User: A tryptophan on a strand of the Idiomarinaceae UPF0102 protein SAMN02927930_00667 marks the site this nanobody faces.

Target: MSRKTTGNAGEQAARRLLEQHGLQHVQSNYRCDLGEIDLIMRDHHHWVFVEVKSRDNEVFAHILEQITAAQCQRIRRCAQFFLMEHQLNEHTTALRFDVVTVVNSTQQAQWLQDAF

Starting nanobody: EVQLVESGGGVVQPGGSLRLSCAASGFTFGNSYDSWVRQAPGKGPEWVSSINSNSGTTYYADSVKGRFTISRDNSKNTLYLQMNSLRPEDTALYYCAREDYNDGVIRRKSSQGTLVTVSS

Backbone model:
Amino acid sequence: MSRKTTGNAGEQAARRLLEQHGLQHVQSNYRCDLGEIDLIMRDHHHWVFVEVKSRDNEVFAHILEQITAAQCQRIRRCAQFFLMEHQLNEHTTALRFDVVTVVNSTQQAQWLQDAF
Amino acid sequence: EVQLVESGGGVVQPGGSLRLSCAASGFTFGNSYDSWVRQAPGKGPEWVSSINSNSGTTYYADSVKGRFTISRDNSKNTLYLQMNSLRPEDTALYYCAREDYNDGVIRRKSSQGTLVTVSS
């Protein structure tokens, strides 16, 4: 089995956190013409599209304030392309958009489900 | 060609047990999300149980919790459903659905199903 594309340390920490909570890794660094999705996970019946935010310190409020509506829209559109590419019906497929923040020095991660 | 072959179905009395197997050939389901689904005569499909290959996390429908156990044997590329304390309402065609992930490739496959009949 081909192992995952190596991401940065923050993305690996986020993936570990999500897997520890029972989510299944589907793909890292999915790219389309509209943008990129850091992690795609399966959480039981949900397909979960995850944005990973890396920080140099533990001030998470600043991190969440920097997630723009434009970024959220690009991620949502890129997720639609992913569904089409894999022949998943967007009307019958449960989707979720999450954020994981990671502190670079400690690799401590926090997970905000259904963030956008 | 990827094939899923089920076994272990049959006729059993209420309170009895059966163990269903779903063996894969032609492809190894290593990084996968695997499920059992059942369909009673004249009814729609009903999700029964699922297992995450990485963490081993299991999920069960309320109607089967405490009676059914899903498991995997990676060395045999096989998914199992241990069904205990069977009831007449468990009568259905049982099939497995296995979904493997490899970066950029998703492989999905369902079996044809095996009949389980619970009758006195």
């Amino acid at each position: 089995m081909s192992r995952k594309t190596t991401g940065n340390a923050g993305e690996q920490a986020a993936r570990r956190l999500l897997e520890q909570h029972g989510l299944q890794h589907v793909q890292s660094n999915y790219r389309c013409d509209l943008g990129e999705i850091d992690l795609i996970m399966r959480d039981h019946h949900h397909w979960v599209f995850v944005e990973v935010k890396s920080r140099d310190n533990e001030v998470f409020a600043h991190i969440l304030e920097q997630i723009t509506a434009a970024q959220c829209q690009r991620i949502r559109r890129c997720a639609q392309f992913f569904l089409m590419e894999h022949q998943l019906n967007e009307h019958t497929t449960a989707l979720r958009f999450d954020v994981v923040t990671v502190v670079n020095s400690t690799q401590q991660a926090q997970w905000l489900q259904d963030a956008f | 060609e990827v094939q899923l072959v089920e076994s272990g179905g049959g006729v059993v009395q209420p309170g009895g047990s059966l163990r269903l197997s779903c063996a894969a050939s032609g492809f190894t389901f290593g990084n996968s999300y695997d499920s059992w689904v059942r369909q009673a005569p004249g009814k729609g499909p009903e999700w029964v149980s699922s297992i995450n290959s990485n963490s081993g996390t299991t999920y069960y429908a309320d109607s089967v919790k405490g009676r059914f156990t899903i498991s995997r044997d990676n060395s045999k590329n096989t998914l199992y459903l241990q069904m205990n304390s069977l009831r007449p309402e468990d009568t259905a065609l049982y099939y497995c659905a296995r979904e493997d992930y490899n970066d950029g490739v998703i492989r999905r496959k369902s079996s044809q199903g095996t009949l389980v009949t619970v009758s006195s």

How should I read the changes?

Reply: Every structure and binding effect here, however plausible, is computed rather than measured. Each step changes the binder and is compared with the current lead, the best design so far. Numbering is sequential along each chain, without an antibody scheme.

User: Binder Tyr59 rests against target His44. Is histidine in place of Tyr59 an upgrade?

Reply: No, a predicted downgrade. No reliable pose emerges, but the smaller, more polar ring may cover His44 less well.

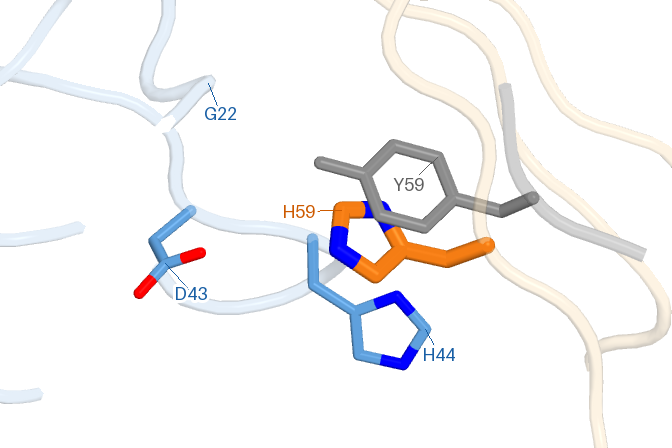
Histidine in place of Tyr59 near target Gly22, Asp43 and His44, with the old side chain gray, the new orange and target residues blue. Throughout, dashed lines are the polar contacts of just the one model drawn; a bond that most other predictions lack is treated as absent in the text.

User: Binder Asn31 hydrogen-bonds to target Gln24 and the His25 backbone, while binder Asp103 grazes His25. Does tyrosine in place of Asn31, with asparagine in place of Asp103, improve binding?

Reply: No, predicted binding is far worse, with no dependable pose. Tyrosine may be too bulky for that polar contact, though neither change is tested alone.

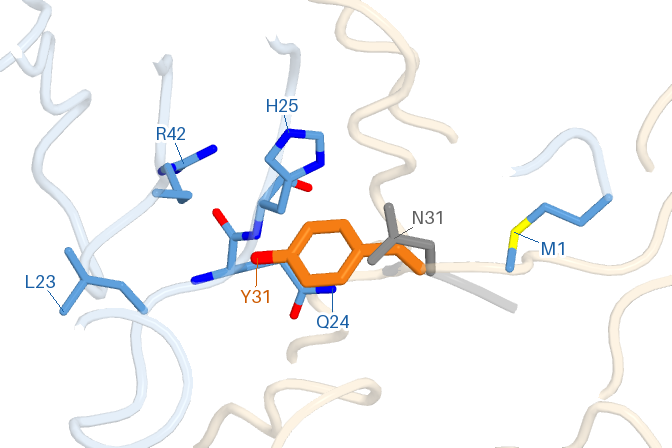
Tyrosine in place of Asn31, overlaid on the lead's pose near target Gln24 and His25.

User: Binder Ser53 hydrogen-bonds to target Gln24. What's the verdict on arginine in its place?

Reply: Unfavourable, with weaker binding expected. The pose is uncertain, but a long, charged side chain may fit poorly beside Gln24.

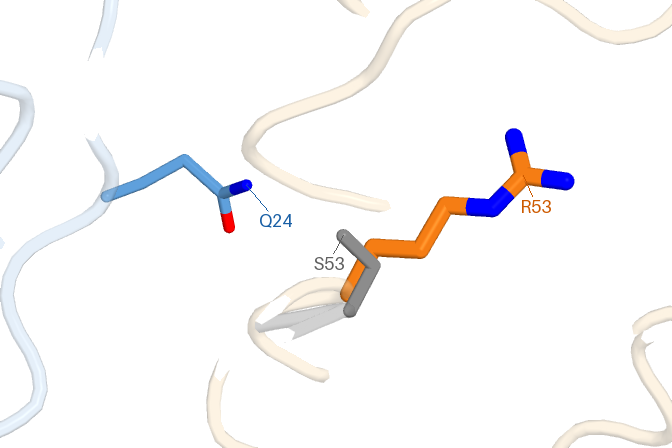
Arginine in place of Ser53, overlaid on the lead's pose beside target Gln24.

User: Binder Tyr33 lies against target Arg42 and His44 and hydrogen-bonds to the latter, which binder Ser50 skims. Does glutamine in place of Tyr33, with histidine in place of Ser50, make a better binder than the current lead?

Reply: No, a far poorer one is predicted, with no trustworthy placement. Lost ring packing or crowding near His44 could be responsible.

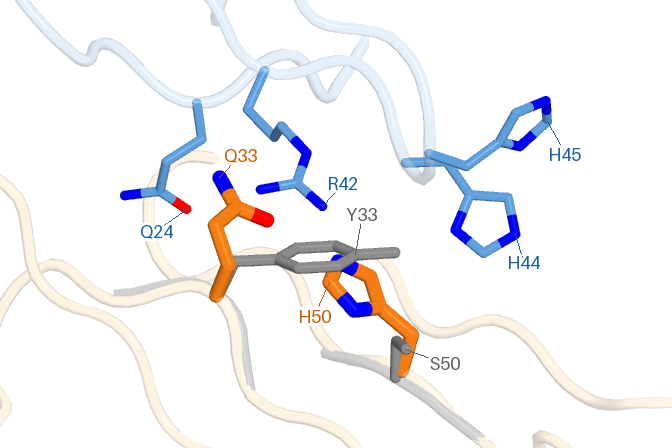
Glutamine and histidine in place of Tyr33 and Ser50, overlaid on the lead's pose near target Arg42 and His44.

User: Binder Asp100 has no steady target contact. What verdict would you give glutamate in its place?

Reply: Very favourable: computed binding rises sharply, and this becomes the current lead. Glu100 has no steady contact either, but binder Asp103 now leans on target His25 and forms a backbone-to-backbone hydrogen bond with target Val26. Target Gln24 gains a hydrogen bond from binder Asn52 and loses the one from binder Ser53. The longer side chain, with the same charge, may help the loop settle along the target strand.

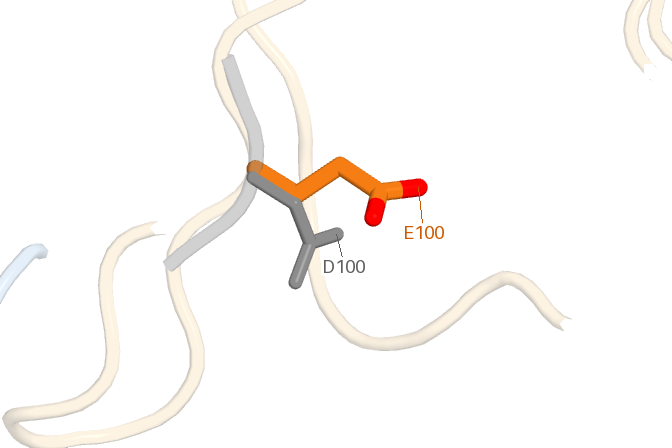
Glutamate in place of Asp100, with no target residue near enough to draw.

User: Binder Tyr33 still meets target Arg42 and His44. With serine in its place, does the binder hold on more tightly?

Reply: Seemingly not; its modelled grip loosens. Ser33 only brushes target Gln24. Binder Asn54 gains contact with Gln24, but binder Tyr101 loses its hydrogen bond to Arg42, and binder Asp103 leaves target His25. In this lead, the ring may help position its neighbours.

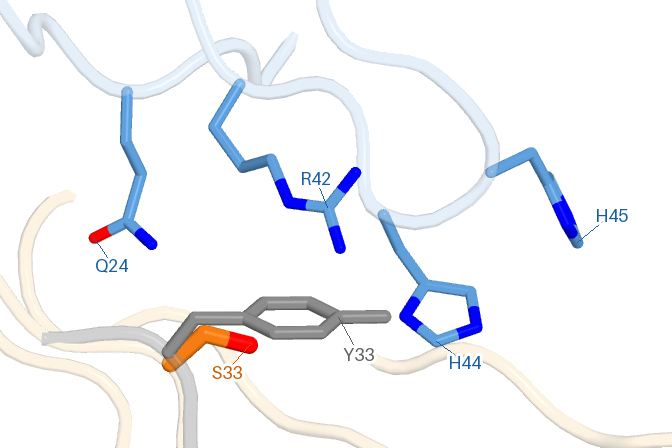
Serine in place of Tyr33 near target Gln24, Arg42 and His44.

User: Binder Ser32 hydrogen-bonds through its backbone to target Gln24, and binder Val105 has no lasting target contact. Is glycine in place of Ser32, with arginine in place of Val105, an upgrade?

Reply: Yes, a predicted upgrade, and both join Glu100 in the current lead. Gly32 keeps the backbone bond, Arg105 finds no steady partner, and binder Tyr33 shifts its hydrogen bond to the backbone of target His44. These contacts don't clearly explain the gain, and neither change can be credited alone.

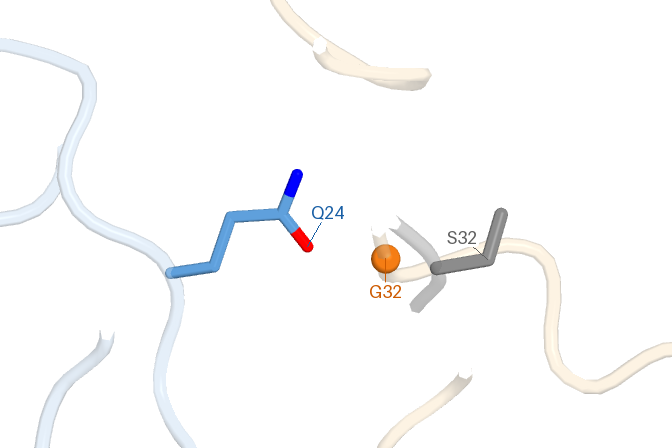
Glycine in place of Ser32 beside target Gln24.

User: Binder Tyr101 nestles among target Gln24, Val26, Arg42 and Trp47, hydrogen-bonding to Arg42, while Gly32 has its backbone bond to Gln24. Does glycine in place of Tyr101, with glutamine in place of Gly32, improve binding?

Reply: No, it is expected to make binding far worse, and no convincing pose appears. Removing the ring probably hollows out the middle of the interface, though Gln32 may contribute.

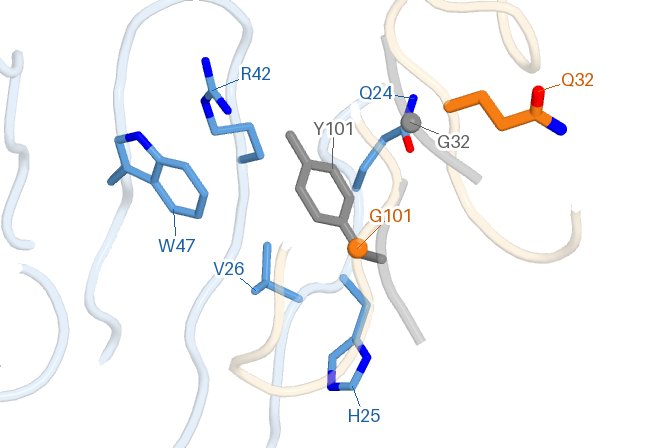
Glycine and glutamine in place of Tyr101 and Gly32, overlaid on the lead's pose near target Gln24, Val26, Arg42 and Trp47.

User: Binder Arg108 hydrogen-bonds to the backbone of target His86, in a helix. What's the verdict on lysine in its place?

Reply: Neutral. Predicted binding is about the same, so Arg108 stays. Lysine merely grazes target His86 and Leu88, suggesting that the hydrogen bond adds little, at least while a long, positive side chain remains.

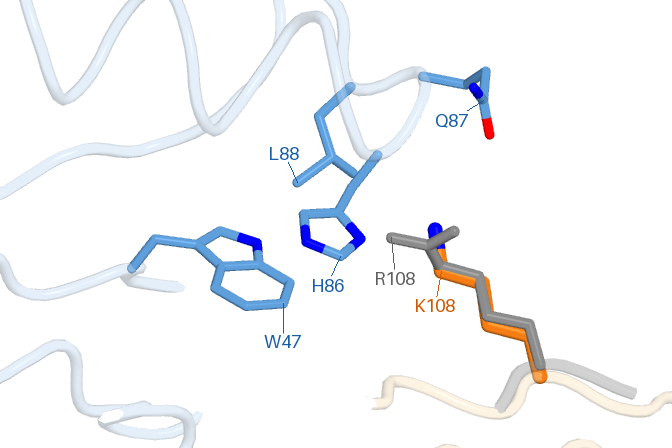
Lysine in place of Arg108 near target His86 and Leu88.

User: Binder Gly32 and Tyr33 both touch target Gln24, and the tyrosine also meets target Arg42 and His44. Is the version with arginine in place of Gly32 and proline in place of Tyr33 the better binder?

Reply: No, it is modelled as far poorer and cannot be placed reliably. Proline restricts the backbone and arginine adds bulk, so either might distort this loop.

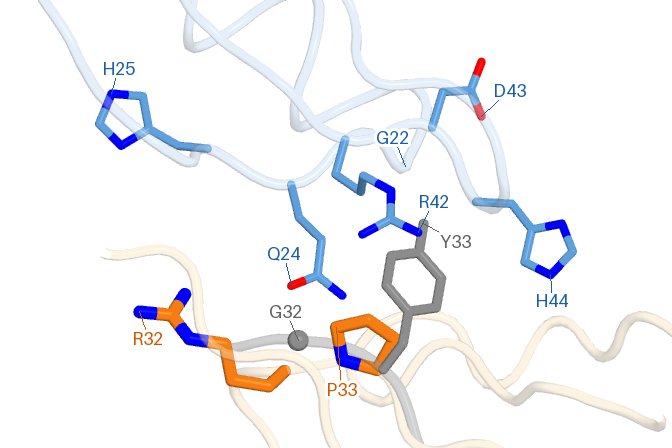
Arginine and proline in place of Gly32 and Tyr33, overlaid on the lead's pose near target Gln24, Arg42 and His44.

User: In the current lead, Tyr33 lies against target Gln24, Arg42 and His44, bonding to the His44 backbone. What verdict would you give serine in its place now?

Reply: Neutral; computed binding is flat, and Tyr33 stays. Serine again only brushes Gln24, yet its earlier penalty is gone. Perhaps with Gly32 and Arg105 present, the binder's other contacts depend less on the ring.

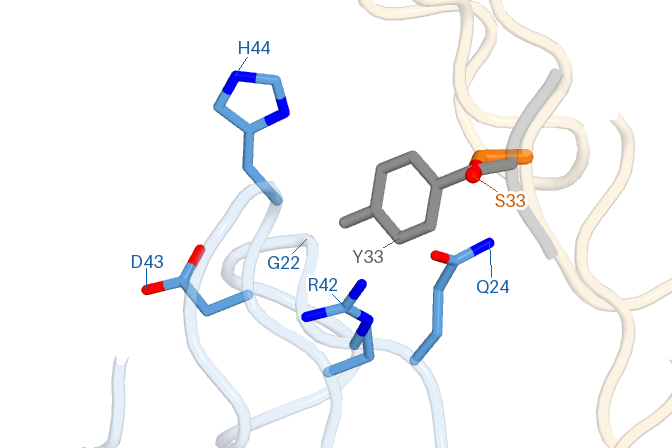
Serine in place of Tyr33 near target Gly22, Gln24, Arg42 and His44.

User: Binder Ile106 sits against target Val26, Trp47 and His86, and binder Arg108 bonds to the His86 backbone. With valine in place of Ile106 and tyrosine in place of Arg108, does the binder hold on more tightly?

Reply: Seemingly not; its predicted grip loosens greatly, leaving the pose unresolved. Valine may underfill the hydrophobic patch, or tyrosine may fit badly by the helix.

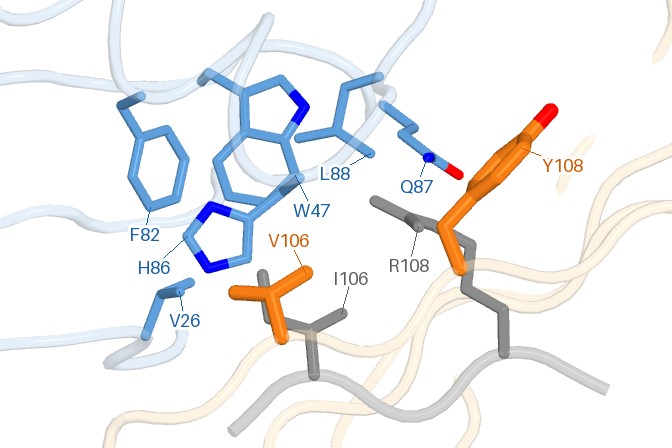
Valine and tyrosine in place of Ile106 and Arg108 near target Val26, Trp47, Phe82 and His86.

User: Binder Glu99 forms a salt bridge with target Arg42 and touches target Trp47, while binder Tyr33 covers target Gln24, Arg42 and His44. Is tryptophan in place of Glu99, with leucine in place of Tyr33, an upgrade?

Reply: No, a large predicted downgrade, in a different pose. Trp99 meets target Ile67, Thr68, Ala69, Cys72 and Phe116 and hydrogen-bonds to the Ala115 backbone, while Leu33 meets target Leu112 and Ala115. Losing the charge pair may unseat the binder, though the two changes aren't separated.

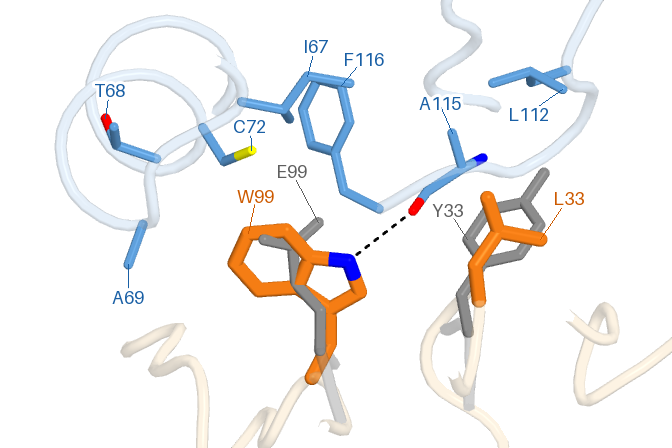
Tryptophan and leucine in place of Glu99 and Tyr33, with the lead overlaid on the variant's pose near target Ile67, Leu112, Ala115 and Phe116.

User: Binder Gly32 still bonds to target Gln24, and Tyr33 keeps those same partners. Does glutamine in place of Gly32, with leucine in place of Tyr33, improve binding?

Reply: No, modelled binding is far worse. Gln32 keeps the backbone bond. Leu33 still touches target Arg42 and His44 but loses the Gln24 contact and the hydrogen bond. Since this lead tolerates serine at 33, bulk at 32 is a suspect, though leucine's branched shape could also matter.

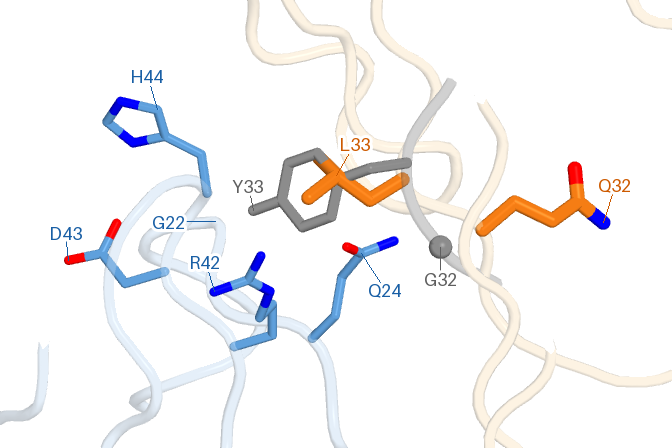
Glutamine and leucine in place of Gly32 and Tyr33 near target Gln24, Arg42 and His44.

User: Binder Asn52 lies against target Gln24, hydrogen-bonding to it and to the target's Gly22 backbone. Binder Ile106 spans target Val26, Trp47 and His86. Does threonine in place of Asn52, with valine in place of Ile106, make a better binder?

Reply: No, a poorer one is expected. Thr52 scarcely reaches Gln24, Val106 keeps only His86, and the binder's own Trp47 loses contact with target His45. Both replacements seem too short, though their shares of the loss are unknown.

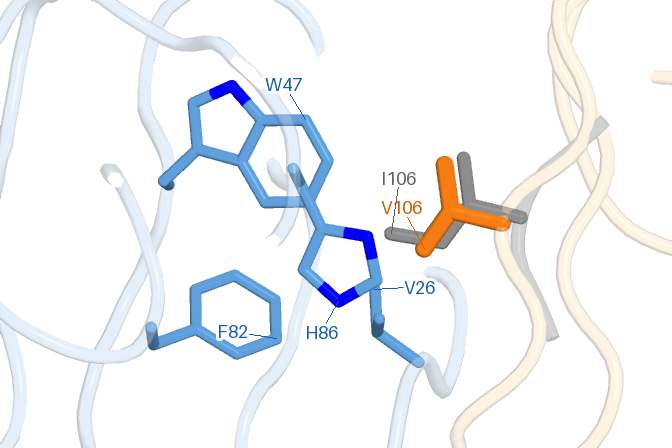
Valine in place of Ile106 near target Val26, Trp47, Phe82 and His86.

User: Binder Tyr59 touches target His44, and binder Gly104 pairs backbone to backbone with target Val26. What verdict would you give phenylalanine in place of Tyr59, with aspartate in place of Gly104?

Reply: Very unfavourable; computed binding drops steeply. Phe59 still touches His44, but Asp104 loses the pairing and only skims target His25, Gln27 and Ser28. Binder Asn52 loses its bond to target Gly22 and its packing against Gln24, and binder Tyr101 leaves target Trp47, although binder Arg108 gains contact with target Leu88. Aspartate probably disrupts the close approach that glycine allows, but it isn't tested alone.

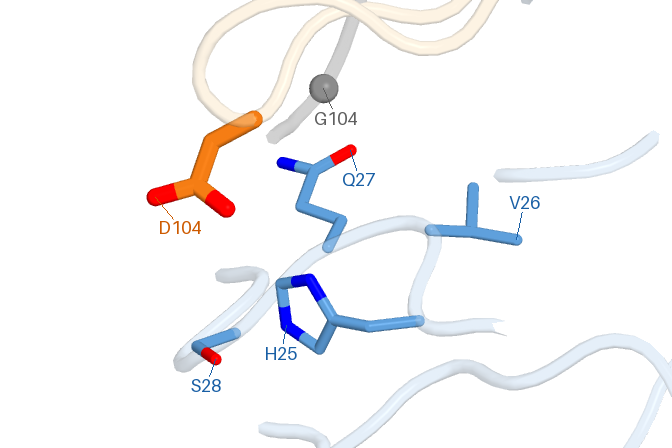
Aspartate in place of Gly104 beside target His25, Val26, Gln27 and Ser28.

User: Binder Asn52 bonds to target Gly22 and Gln24. With valine in its place, does the binder hold on more tightly?

Reply: Seemingly not; its predicted grip loosens. Valine still rests against Gln24, but its nonpolar side chain cannot make either hydrogen bond, which likely explains the loss.

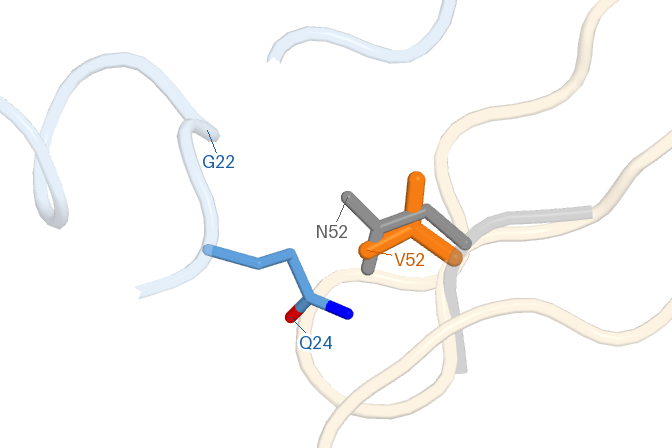
Valine in place of Asn52 near target Gly22 and Gln24.

User: Which design comes out best overall?

Reply: The one with glycine in place of Ser32, glutamate in place of Asp100 and arginine in place of Val105. It is predicted to bind far better than the start, with moderate confidence in its modelled interface.

Final nanobody: EVQLVESGGGVVQPGGSLRLSCAASGFTFGNGYDSWVRQAPGKGPEWVSSINSNSGTTYYADSVKGRFTISRDNSKNTLYLQMNSLRPEDTALYYCAREEYNDGRIRRKSSQGTLVTVSS

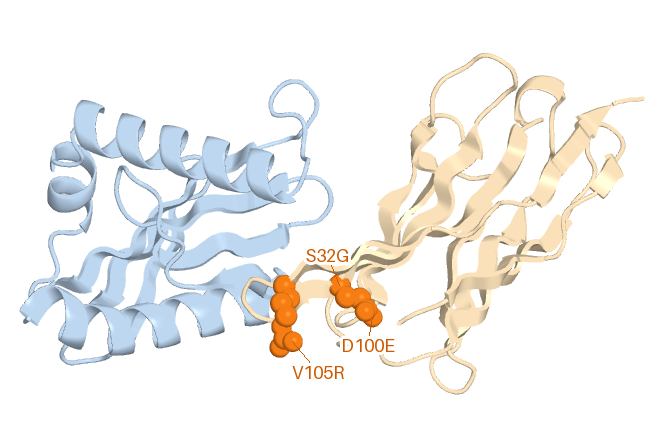
The whole final complex, with the target pale blue, the binder pale orange and side chains that differ from the start as orange spheres.

User: What does this target want from a binder?

Reply: The predictions favour a loop lying close along the target strand around Val26, with backbone hydrogen bonds from binder Asp103 and Gly104. Beside it, the binder's aromatic Tyr101 and hydrophobic Ile106 cover target Val26 and Trp47, and its acidic Glu99 pairs with target Arg42. Support for those side chains comes from contacts and paired changes. Single changes favour glutamate at binder position 100, apparently acting indirectly, asparagine at 52 for hydrogen bonds to target Gly22 and Gln24, and tyrosine over histidine at 59 against target His44.

Binder Gly32 and Arg105 are favoured as a pair. Tyrosine is the safer choice at 33, although serine matches it once that pair is present, and 108 accepts arginine or lysine. The predictions argue against arginine at 53 and, less directly, against bulk at 31, 32 or 50, proline at 33, aspartate at 104, smaller residues at 101 or 106, and losing the charge at 99.